# Shaping a minibinder against a UPF0033 protein

The target is a UPF0033 domain-containing protein from the TACK group, or possibly one domain of it: MRTVDLRGRRSPYPIIEIAKIMKKAKPGETVTFLINDKDSVDDIYGWVKRTGNLLRQIVRKGDYWNVLITKRT

The starting design is a 90-residue minibinder: GVAAEFAAAGFDPDEGDSIPPIPDEILATLNALLKTNPAARPYEDRQQAILEEFWQVSKQPDTPETRARKRELKLQLAQVVADQVEFARQ

The site has several parts. A binder loop runs along the target strand at Q57 to R60, and binder helix 2 crosses target G28, T30 and R56. Binder helix 3 stretches from target R72, over L54 and L55, to the target helix bearing Y45 and K49.

All structures and shifts in binding here are predicted, not measured. Each mutant is built on the running best and compared with it.

## Helix 3 and the binder loop

Could W55V give the binder a tighter hold on the target?

Result: No, the predicted hold is looser. Binder W55 rests against target Y45 and G46. Valine may be too short to cover that patch, but the mutant cannot be placed reliably, so its contacts are unknown.

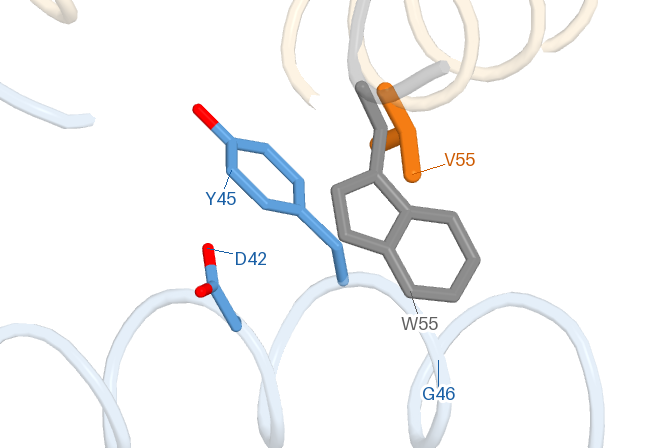
W55V beside target D42, Y45 and G46, with the old side chain gray, the new one orange and target residues blue. Throughout, dashed lines are the polar contacts of just the one model drawn; the discussion ignores those that don't recur across predictions.

Does the D45E mutant still hold onto the target as well as before?

Result: No, it is predicted to hold on less well. Binder D45 forms a salt bridge with target R72. Glutamate keeps the charge, so its extra length may be the problem, though the modelled complex is too uncertain to tell.

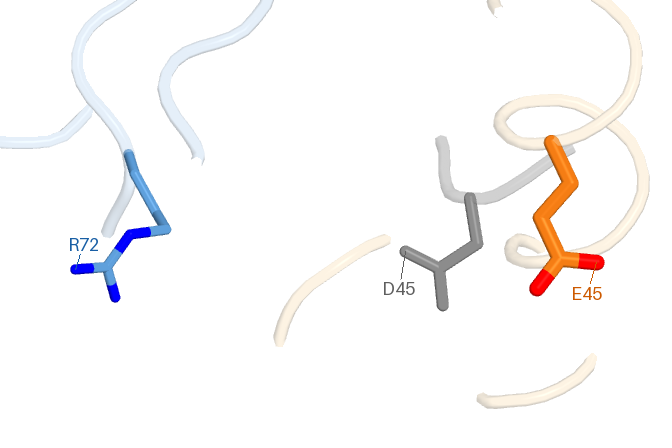
D45E next to target R72.

How does S18W alter the interaction between binder and target?

Result: The predicted interaction is about the same. Binder S18 touches target V59 and hydrogen-bonds to the R60 backbone. Tryptophan instead lies against target I58, R60 and W65, while binder I22 leaves target R56. Gains and losses may cancel, and serine stays.

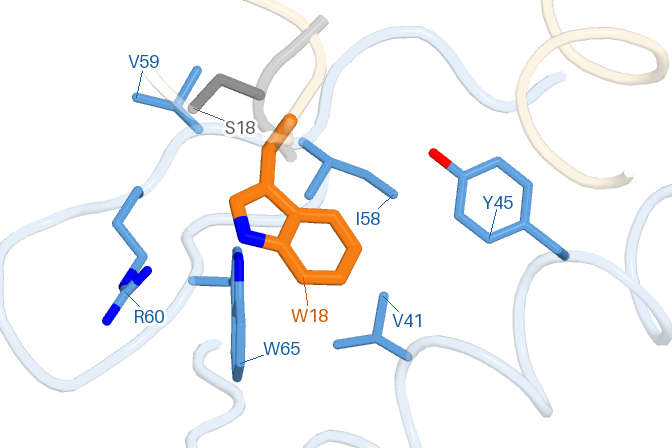
S18W among target I58, V59, R60 and W65.

## Helix 2 and the target's loops

Could K35R tighten the binder's hold?

Result: Yes, a tighter hold is predicted, making this the running best. Binder K35 only grazes target P27 and G28, whereas arginine settles against both, perhaps thanks to its broad, flat tip. Binder L34 also moves from target L54 to P27, and binder R41 and E44 gain contacts with target R72.

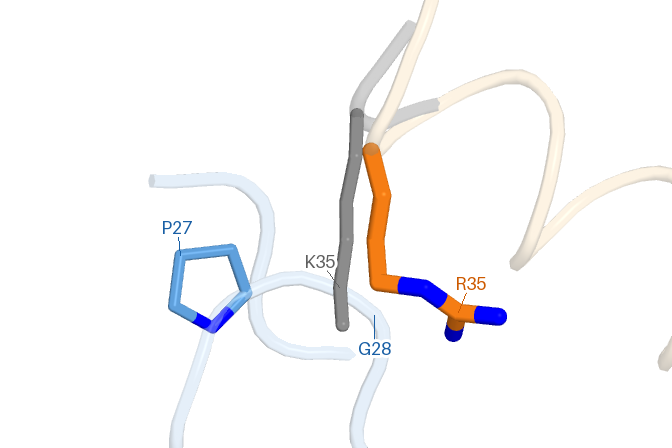
K35R beside target P27 and G28.

With L34F, does the binder hold on as well as before?

Result: No, its computed hold is weaker. Binder L34 touches target P27 and R72, while phenylalanine touches L54 and R72. Binder D17 and N31 gain contacts, but binder E44 loses its salt bridge to target R72, suggesting that the ring disturbs its neighbors.

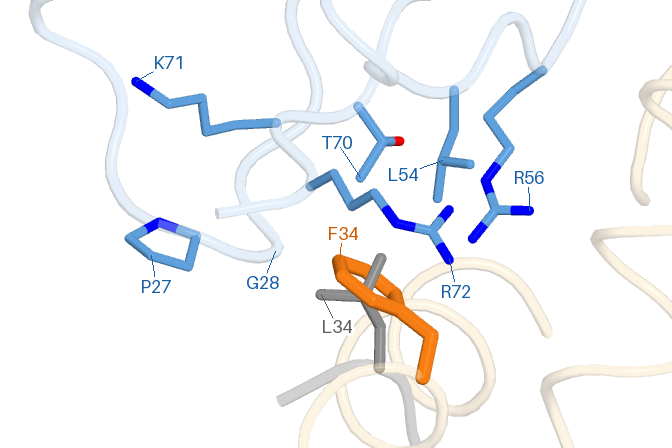
L34F with target P27, L54, T70 and R72.

## Around target R56, L55 and Y45

What does Q47K do to the interaction?

Result: The predicted interaction is greatly diminished. Binder Q47 sits just within reach of target R56. No dependable structure emerges for the mutant, but a lysine here would plausibly repel that arginine.

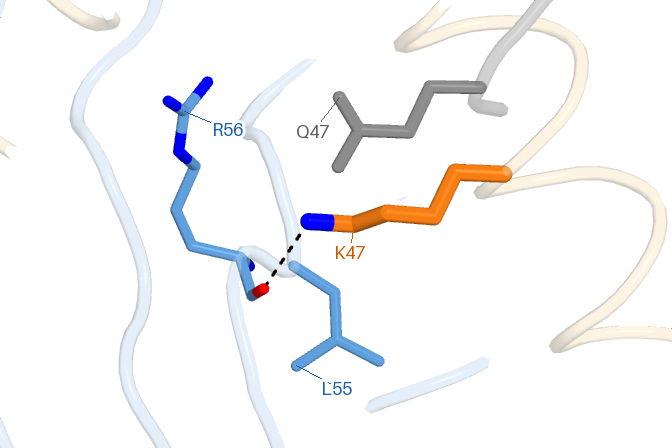
Q47K near target L55 and R56.

Could W55L give the binder a firmer grip?

Result: No, the modelled grip is far looser. In the running best, binder W55 hydrogen-bonds to target D42 and covers Y45 and G46. Leucine keeps only the contact with target Y45, and its purely nonpolar side chain may be a poor neighbor for the aspartate.

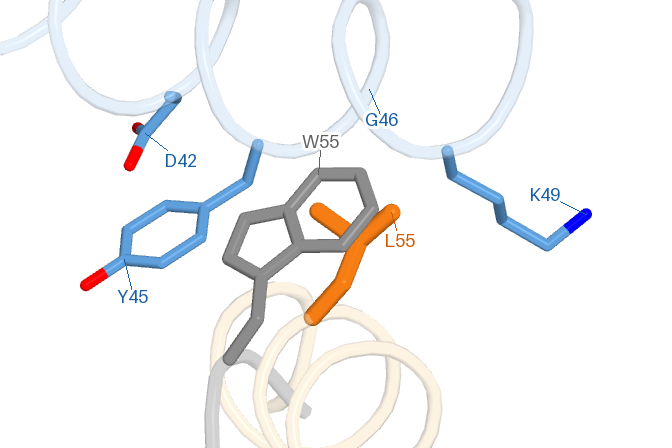
W55L facing target D42, Y45, G46 and K49.

Does the L51I mutant hold the target as well as the running best does?

Result: Yes, and even better by prediction, so the change is kept. Binder L51 touches target L55, and isoleucine reaches target Y45 as well. The two side chains are equal in size, so branching nearer the backbone seems to fit this hydrophobic patch better.

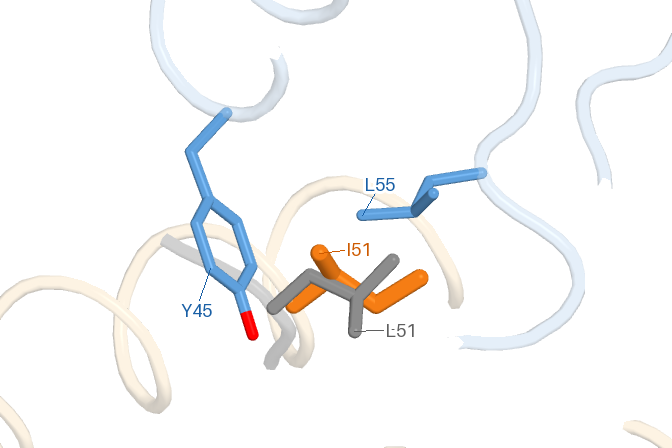
L51I with target Y45 and L55.

How does L30I affect the interaction?

Result: It leaves predicted binding essentially unaltered and is not kept. Either side chain leans on target R56. Contacts shuffle elsewhere, including a new salt bridge from binder E44 to target R56, with no evident net benefit.

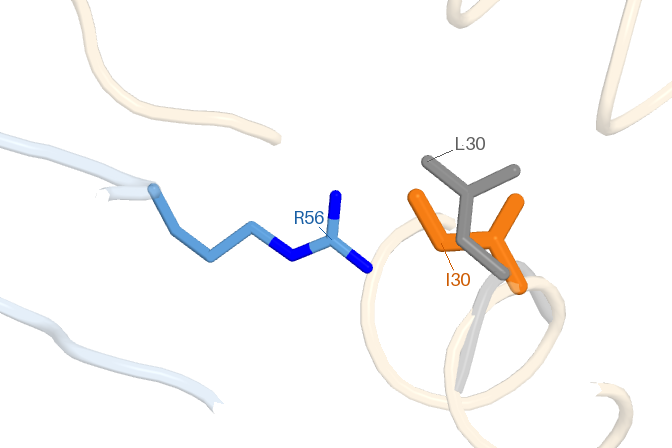
L30I beside target R56.

Could W55Q make the hold tighter?

Result: No, a looser hold is expected. Glutamine still meets target Y45 but gives up tryptophan's contact with target G46 and its hydrogen bond to D42. Binder Q48 also loses a bond to the target N53 backbone. Polarity alone is apparently not enough here.

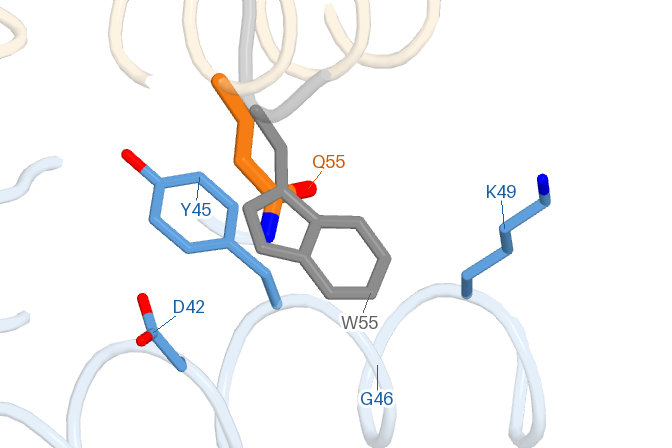
W55Q opposite target D42, Y45, G46 and K49.

## Along helix 2

Does the binder hold on as well with R35Y?

Result: No, it is predicted to hold on far less well. Tyrosine keeps arginine's contacts with target P27 and G28 and even hydrogen-bonds to their backbones. However, binder N31 and L34 lose packing against that loop, and binder R41 trades its hydrogen bond to target R72 for a close approach of like charges. Those shifts may outweigh the local gain.

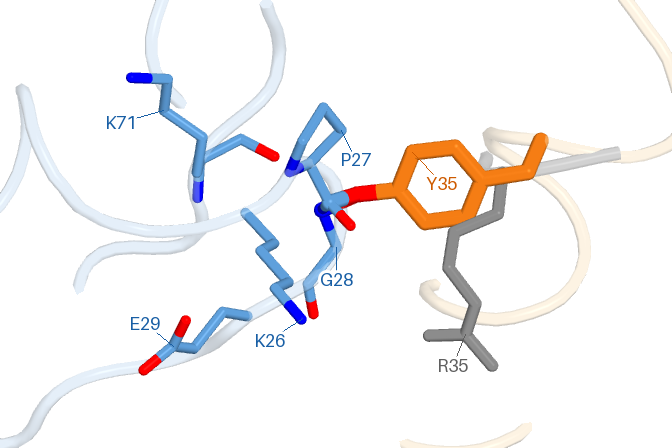
R35Y near target K26, P27, G28 and E29.

How does L27G change the interaction?

Result: The computed interaction is sharply diminished. Binder L27 lies against target R56, and the mutant has no trustworthy placement. Glycine removes the side chain and tends to destabilize helices, and either effect could matter.

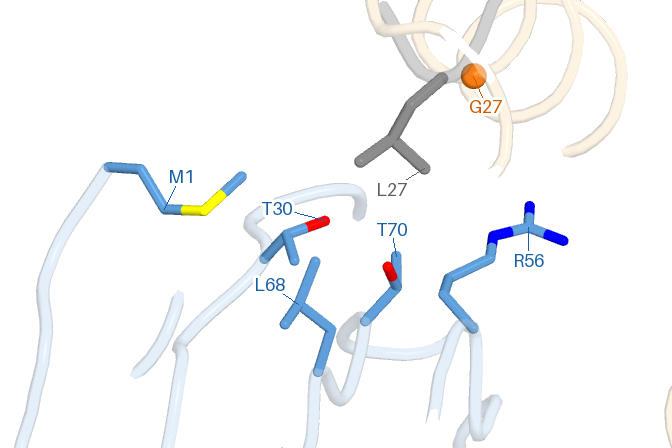
L27G among target M1, T30, R56, L68 and T70.

Could L27A strengthen the hold?

Result: No, the predicted hold is far looser, and the arrangement is again uncertain. Alanine favors helices, so the likelier problem in both mutants is the loss of leucine's nonpolar bulk against target R56.

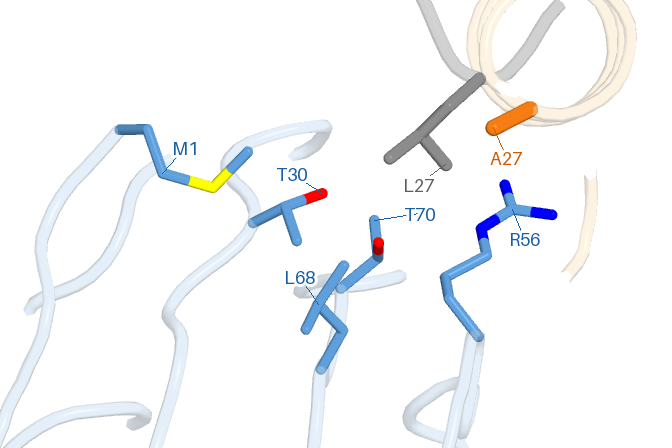
L27A with target M1, T30, R56, L68 and T70.

## The ends of helix 3 and the binder loop

Does the W55N mutant keep its hold on the target?

Result: Yes, it is predicted to hold about as well, and tryptophan stays. Asparagine touches only target Y45, losing D42 and G46, and binder R41, Q47 and Q48 lose hydrogen bonds. The contacts do not explain why it is tolerated when glutamine is not.

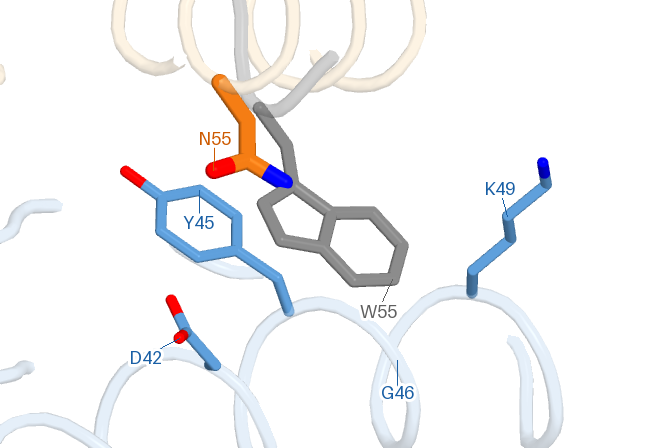
W55N beside target D42, Y45, G46 and K49.

What effect does W55H have on the interaction?

Result: The predicted interaction is enhanced, and this becomes the running best. Histidine lets go of target G46 but, like tryptophan, touches Y45 and hydrogen-bonds to D42. A compact polar ring may do both jobs more comfortably. Other shifts could contribute, as binder I22 gains a backbone hydrogen bond to target Q57 and binder L27 reaches target T30, although binder Q47 and Q48 lose bonds.

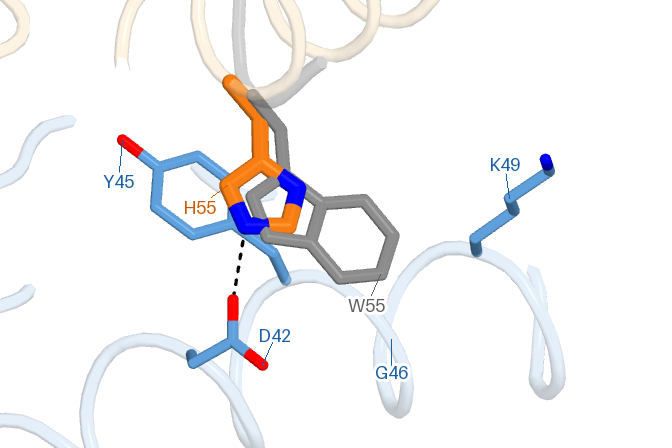
W55H facing target D42, Y45, G46 and K49.

Could R41E give the binder a tighter hold?

Result: No, the modelled hold stays similar, and arginine is retained. Glutamate preserves the backbone hydrogen bond to target R72 and adds a salt bridge to it. Among other shifts, binder L34 loses target P27 and R72, which may offset the new charge pair.

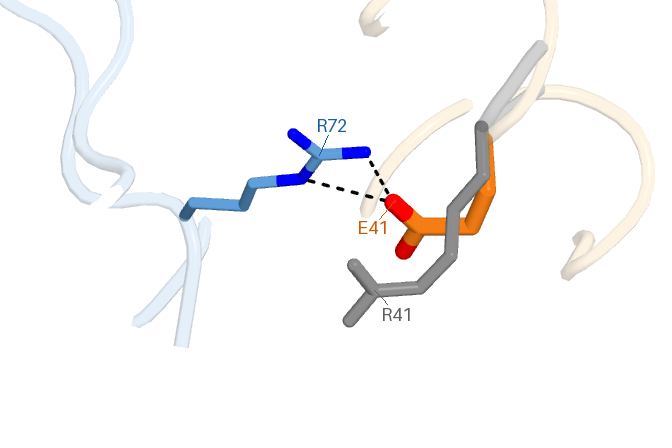
R41E next to target R72.

Does the P20G/E44D mutant hold on as well as before?

Result: Yes, it is predicted to hold even better, and both changes are kept. Binder position 20 only skims the target as either proline or glycine, though glycine may free the loop to adjust. Binder D17 and S18 gain contacts there, while binder I19 loses some. At binder position 44, aspartate stays against target L54, but the salt bridge moves from target R72 to R56. Neither change is tested alone, so neither can take the credit.

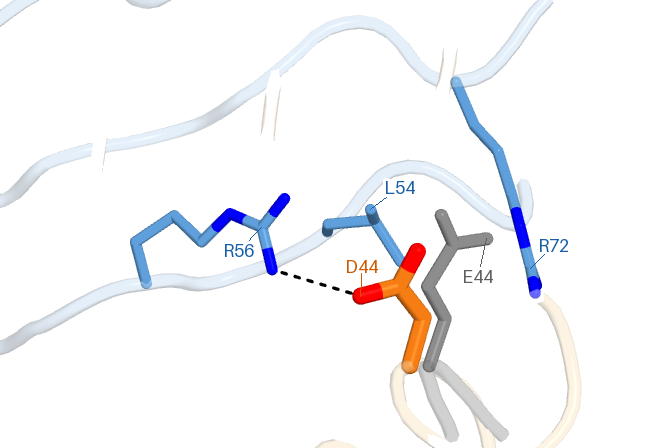
E44D with target L54, R56 and R72.

## The whole interface

The overall best design carries P20G/K35R/E44D/L51I/W55H. It is predicted to bind far better than the start, and its interface is modelled with confidence.

Its sequence is: GVAAEFAAAGFDPDEGDSIGPIPDEILATLNALLRTNPAARPYDDRQQAIIEEFHQVSKQPDTPETRARKRELKLQLAQVVADQVEFARQ

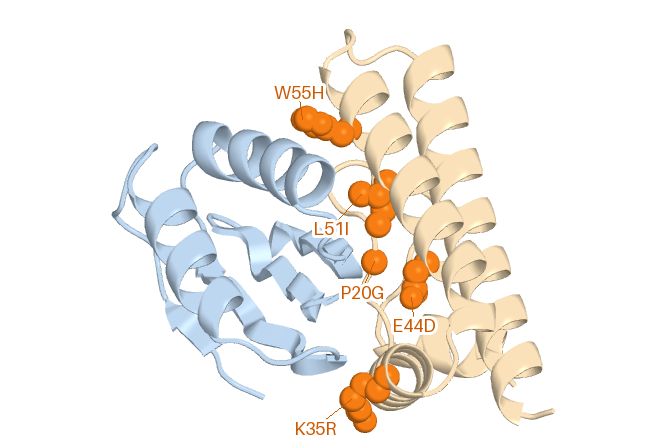
The final complex, with the target pale blue, the binder pale orange and side chains that differ from the start as orange spheres.

## What this target wants

The predictions favor a binder that surrounds target R56 with nonpolar bulk from L27 and L30, hydrogen bonds from N31 and Q47, and a negative charge from D44, which is tested only alongside G20. Facing target R72, they prefer aspartate to glutamate at binder position 45. Against target P27 and G28, they prefer arginine to lysine or tyrosine at binder position 35.

Near target Y45, they favor isoleucine at binder position 51 and histidine at 55, where the ring also bonds to target D42. The best model retains the salt bridge from binder E52 to target K49 and the backbone pairing of binder I19 with target I58.

On the binder, the predictions argue most strongly against shrinking L27 or placing lysine at 47, tyrosine at 35 or leucine at 55. They also disfavor phenylalanine at 34 and valine or glutamine at 55. An added hydrogen bond or salt bridge does not by itself promise better predicted binding, so weigh each against the contacts lost around it.